# Fitting a helical minibinder to a basic and aromatic protein surface

A surface that mixes positive charges with exposed aromatic rings poses a double problem: a partner must pair with groups that favor water while covering neighbors that avoid it. The site studied here, on a peptidase C39-like domain-containing protein from Caryophanon, was of this kind. Everything said below about structures and binding outcomes came from computed predictions, not from measurement.

Target sequence: MRTLLSVDGYSQYDRHVNPKFQPSACGPTTAYVITNYLFGKDAVNKSVDDFYRMLGGTKIGLFTWRFVRHMRRYLGPDWTVSTCSLDEALAEIEAGRPVALKFDKYFSCQFKKKPLYAYHWVPLIGFDKTNELKLFIHDNGGRNRQSRVRSFYYADNASVLTFVRITPNATAPLMNEHASQ

Starting binder: QLEEREEEFRYMLKELRKLLEAFERVKSSDSDNSEELPILLEYLYLFLEAYAEDFEEDILEEEEEEEEEEEEE

The 73-residue binder met the site with two helices. Its acidic residues, including E8 and D54, faced target R66, R69, R72 and R73, while M12, Y43, L46 and F47 covered target I60, F63 and W65. Each step edited the parent sequence, meaning the best design up to that point, and was compared with it.

## The arginine cluster and its aromatic neighbors

Step 1, D54E in helix 2, weakened predicted binding. The aspartate had touched target W65, formed salt bridges with R66 and R69, and made a hydrogen bond to H70 and a backbone hydrogen bond with R69. The variant could not be placed reliably. Glutamate keeps the charge but adds a methylene, so reach probably mattered.

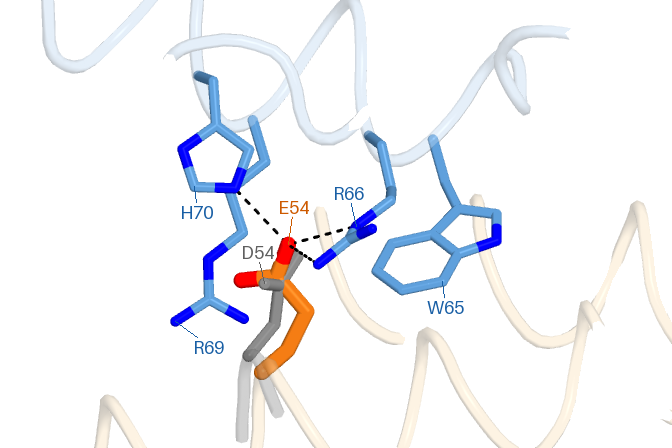
D54E, with the old side chain in gray, the new one in orange, and target W65, R66, R69 and H70 in blue. These views use one predicted model apiece and draw its polar contacts as dashes; a bond that most other predictions lack is treated as absent in the text.

Step 2, E15Y + S29A + Y43D + L46I, came out behind in the prediction. Binder E15 had hydrogen-bonded to the backbone of target W65, Y43 and L46 had both rested on target I60, and the loop residue S29 had no regular partner. No dependable binding mode emerged, and no single edit could be blamed.

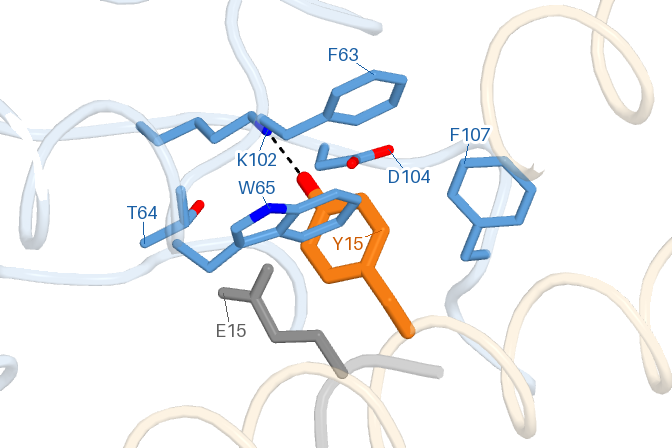
E15Y beside target F63, T64, W65, K102, D104 and F107.

M12I + L19N + I39V + F47L, step 3, was inferior by the score. Binder M12 and F47 had shared target W65, L19 had touched target F107, and I39 had no consistent contact. The variant's placement was uncertain, though poorer coverage of these rings was a plausible cost.

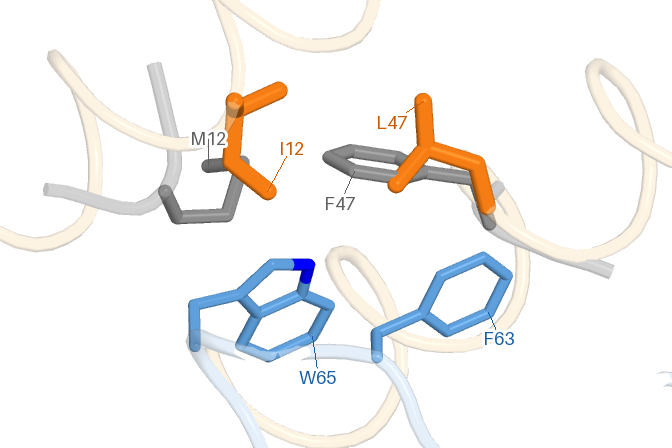
F47L and M12I with target F63 and W65.

Predicted binding was weaker with L40K in step 4. Binder L40, in helix 2, had held no lasting contact, and the variant's position was unresolved, so the contacts did not explain the loss.

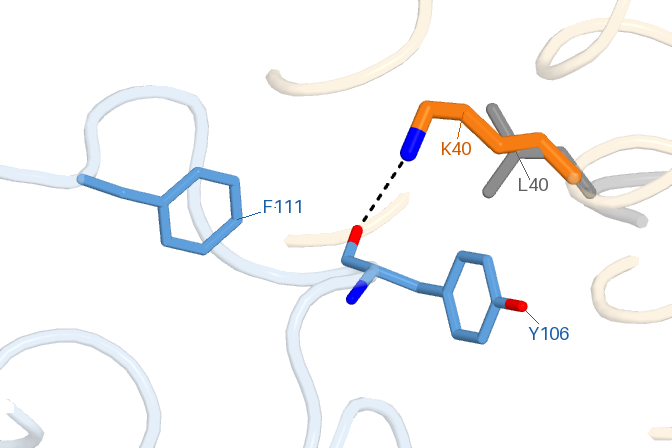
L40K near target Y106 and F111.

Step 5, E4Q + A22F + R25Q + L40V, came out about level and was not retained. In helix 1, F22 settled against target Y106 and F111, and Q25 reached target F111 while keeping C109. Binder Q4, however, only grazed target R72, against which E4 had packed, and V40 remained unengaged. Gains and losses may have cancelled.

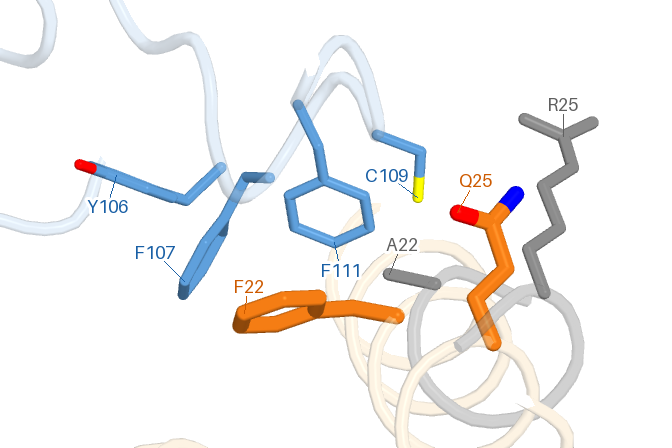
R25Q and A22F with target Y106, F107, C109 and F111.

D54T, in step 6, was inferior to the parent sequence by the score. Threonine can form hydrogen bonds but cannot replace the salt bridges to target R66 and R69, which may be why no convincing complex was found.

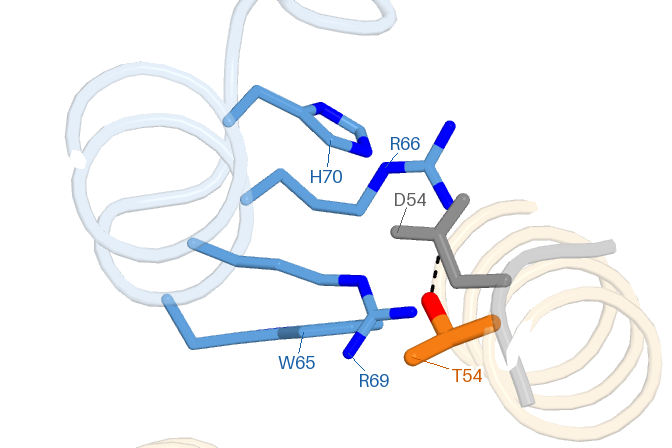
D54T among target W65, R66, R69 and H70.

With D54L in step 7, predicted binding was far weaker. Leucine offers neither charge nor side-chain hydrogen bonds, and the placement was again unreliable. Together, the single edits at binder position 54 suggested a need for both the carboxylate and the short reach of aspartate.

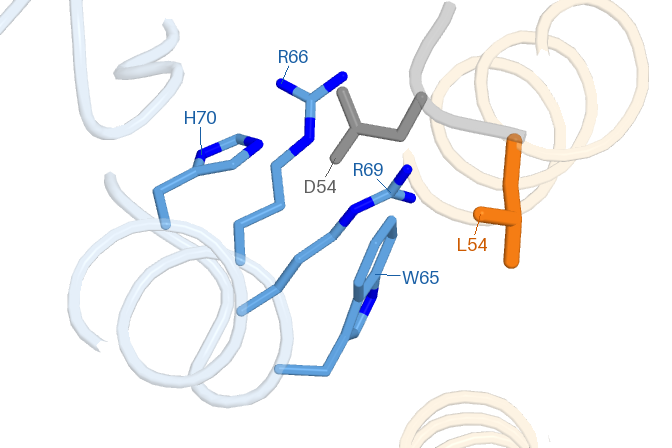
D54L facing target W65, R66, R69 and H70.

## The hydrophobic surface from target I60 to F111

Step 8, Y43M in helix 2, made predicted binding far stronger and supplied the new parent sequence. Tyrosine had lain against target I60 and F63; methionine kept I60 and exchanged F63 for Y106, F107 and Y119. Binder F47 also gained target F107 and binder F55 gained target R69, although D58 lost its salt bridge to target R73. A flexible, nonpolar chain probably fitted among the rings more easily than a rigid phenol.

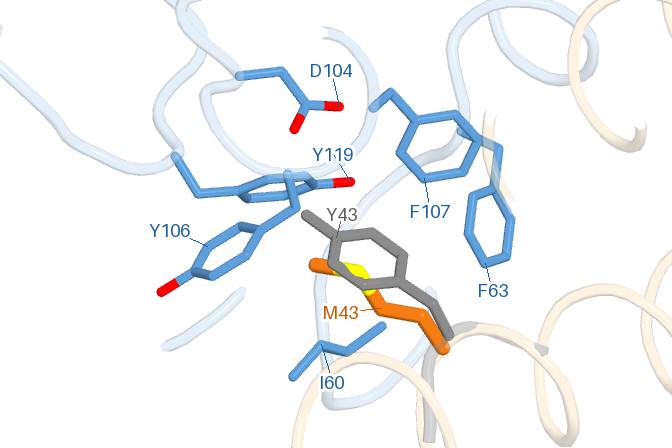
Y43M with target I60, F63, D104, Y106, F107 and Y119.

E15N + A22Q + L46F + F47P fell far behind in the prediction at step 9. Binder E15 and F47 had both contacted target W65 and F107, L46 had spanned target T58, K59, I60 and F63, and A22 was peripheral. The new contacts could not be assigned. Proline may have distorted helix 2, but its effect was not isolated.

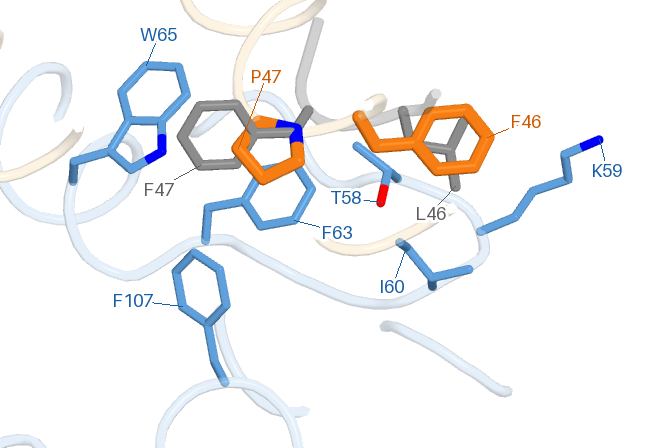
L46F and F47P with target T58, K59, I60, F63, W65 and F107.

Step 10, E8S + R25A + I39K + D54L, was far inferior by the score. It removed two carboxylates that together had paired with target R66, R69, R72 and R73. It also shortened binder R25, which had touched target C109, and put a charge where I39 had met target Y106. No trustworthy arrangement resulted, as with D54L alone.

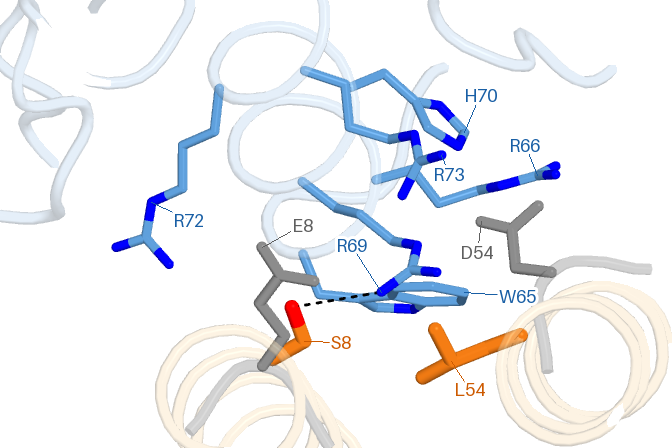
D54L and E8S with target W65, R66, R69, H70, R72 and R73.

Much weaker predicted binding followed E8S + L40E + M43T + D54L in step 11. The same two acids were lost, while polar side chains replaced binder L40, by then touching target F111, and M43. The binder could not be positioned with confidence, and either kind of change may have contributed.

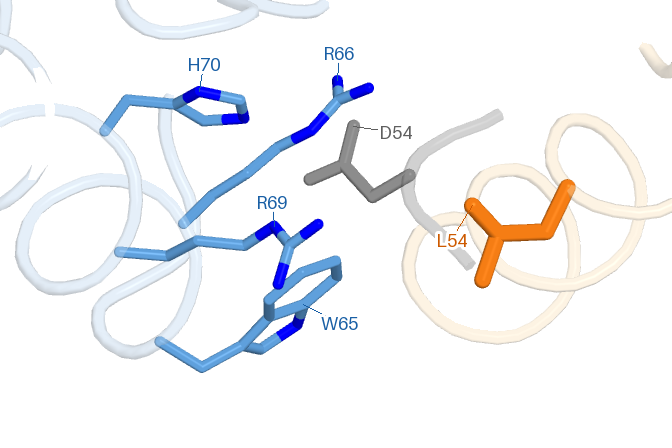
D54L, with the variant laid onto the earlier design's pose, beside target W65, R66, R69 and H70.

In step 12, I39A came out far behind in the prediction. Isoleucine had leaned on target Y106, whereas alanine found no steady partner. Binder L40 also lost target F111, and M43 lost target Y119, suggesting that I39 helped seat this whole stretch of helix 2.

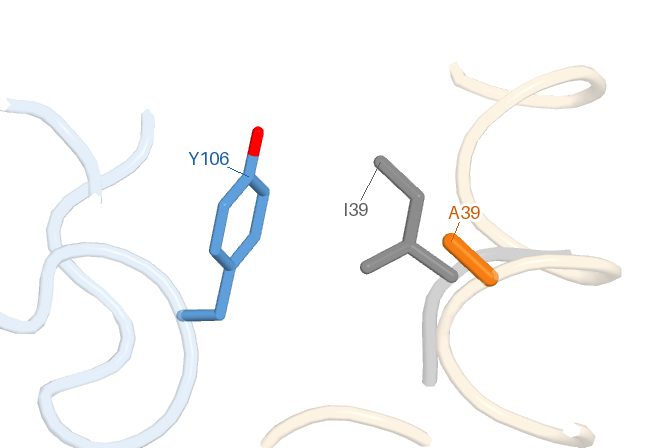
I39A next to target Y106.

Step 13, E8I + L19I + L46V + F47Y, greatly weakened predicted binding. Binder E8 had bridged to target R69, R72 and R73, while L19, L46 and F47 had covered nonpolar surface including target F63 and F107. The bound geometry was left in doubt. Lost charge was one possible cause, and the new β-branched residues, which suit helices less well, were another.

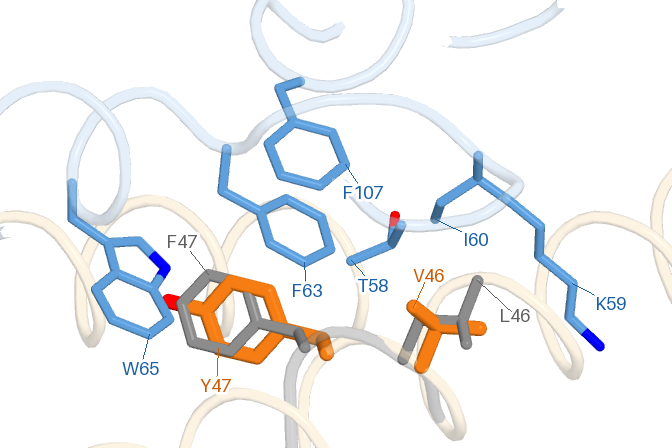
L46V and F47Y with target T58, K59, I60, F63, W65 and F107.

## Target W65 and the basic helix that carries it

Y11L + R25A + F47H + Y51A, step 14, came out ahead in the prediction and became the parent sequence. In helix 1, L11 kept the tyrosine's contacts with target T64, W65 and T83 and added V68, while A25 released target C109. In helix 2, H47 stayed against target F63 and W65 and gained a hydrogen bond to W65, and A51 packed against that tryptophan, which Y51 had only brushed.

Target F107 lost binder residues 19, 43 and 47 but gained K14, and binder E4 engaged target R72. A closer fit around target W65 was a reasonable explanation, though the gain belonged to the edits as a group.

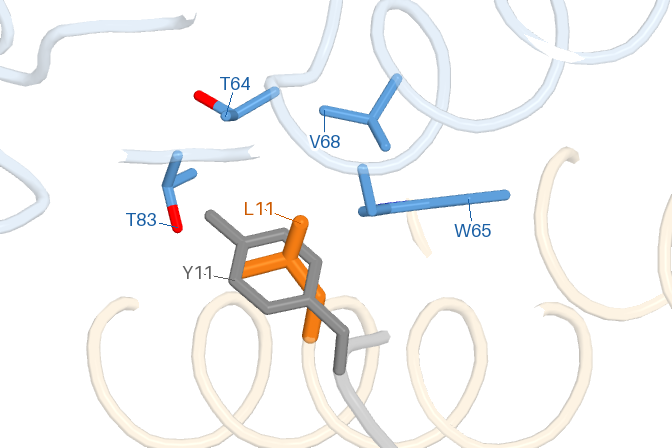
Y11L with target T64, W65, V68 and T83.

Step 15, E8D + I39F + D54S + D58S, was far inferior by the score. Binder D8 still paired with target R69 and R72 but no longer with R73. Binder S54 kept only target W65, and S58 gave up the salt bridges to target R69 and R73. New contacts from binder F39 to target I60 and from binder E61 to target R73 apparently could not offset the thinner charge network.

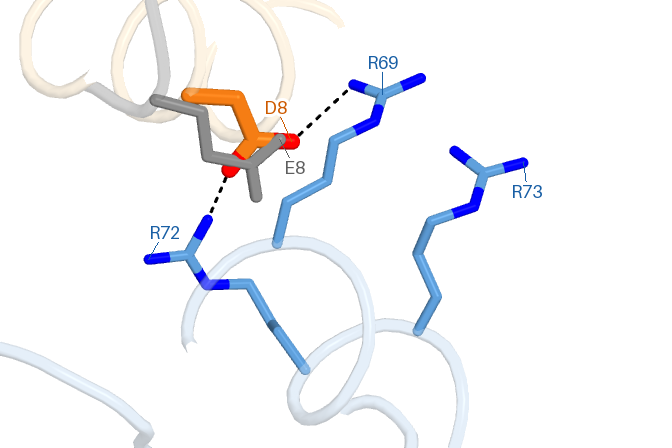
E8D opposite target R69, R72 and R73.

Predicted binding was weaker after E4Q + D54E + F55M + E57D in step 16. Binder E54 preserved the salt bridges to target R66 and R69 and the hydrogen bond to H70, but not the backbone hydrogen bond with R69. Binder Q4 nearly let go of target R72, M55 left target W65, D57 lost a marginal contact with target R69, and E8 lost target R73. The result agreed with a preference for aspartate at position 54 without isolating it.

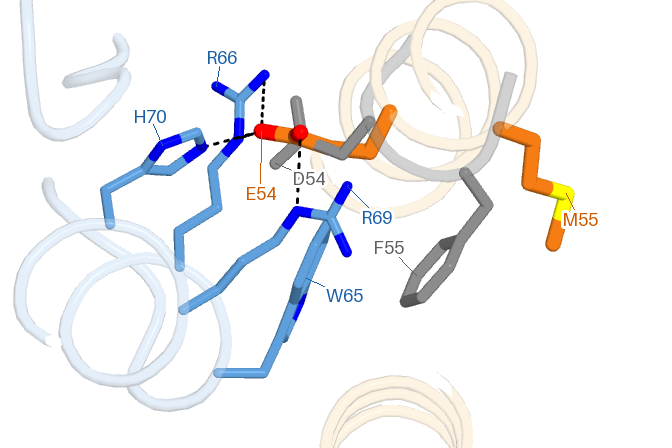
D54E and F55M with target W65, R66, R69 and H70.

## The interface as a whole

The best design, from step 14, carried Y11L + R25A + Y43M + F47H + Y51A. Its interface was modelled with confidence, and its predicted binding was far stronger than that of the starting binder.

Final sequence: QLEEREEEFRLMLKELRKLLEAFEAVKSSDSDNSEELPILLEMLYLHLEAAAEDFEEDILEEEEEEEEEEEEE

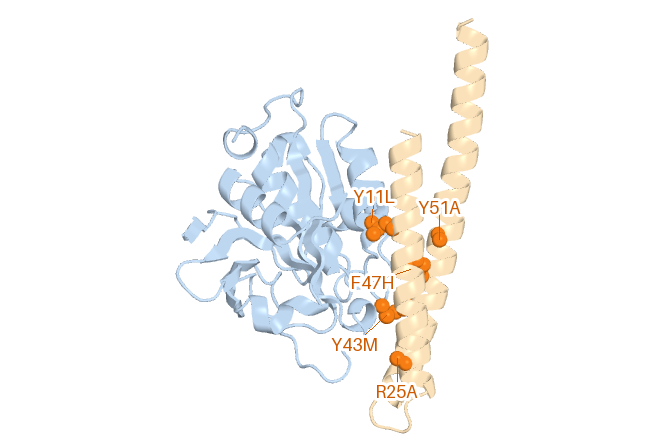
The final complex, with the target in pale blue, the binder in pale orange, and side chains that differ from the start as orange spheres.

The predictions favored acids opposite the target's arginines, most clearly aspartate at binder position 54, with E8 and D58 supported only by combined edits. Near target Y106, they favored a flexible methionine at binder position 43 and the nonpolar bulk of isoleucine at 39. Around target W65, they preferred binder L11, H47 and A51, introduced together with A25, alongside the retained backbone-binding E15.

They disfavored lengthening or neutralizing binder D54, trimming I39 to alanine, and placing lysine at position 40. On less direct evidence, they also argued against proline or added β-branched residues along the contacting faces of the helices.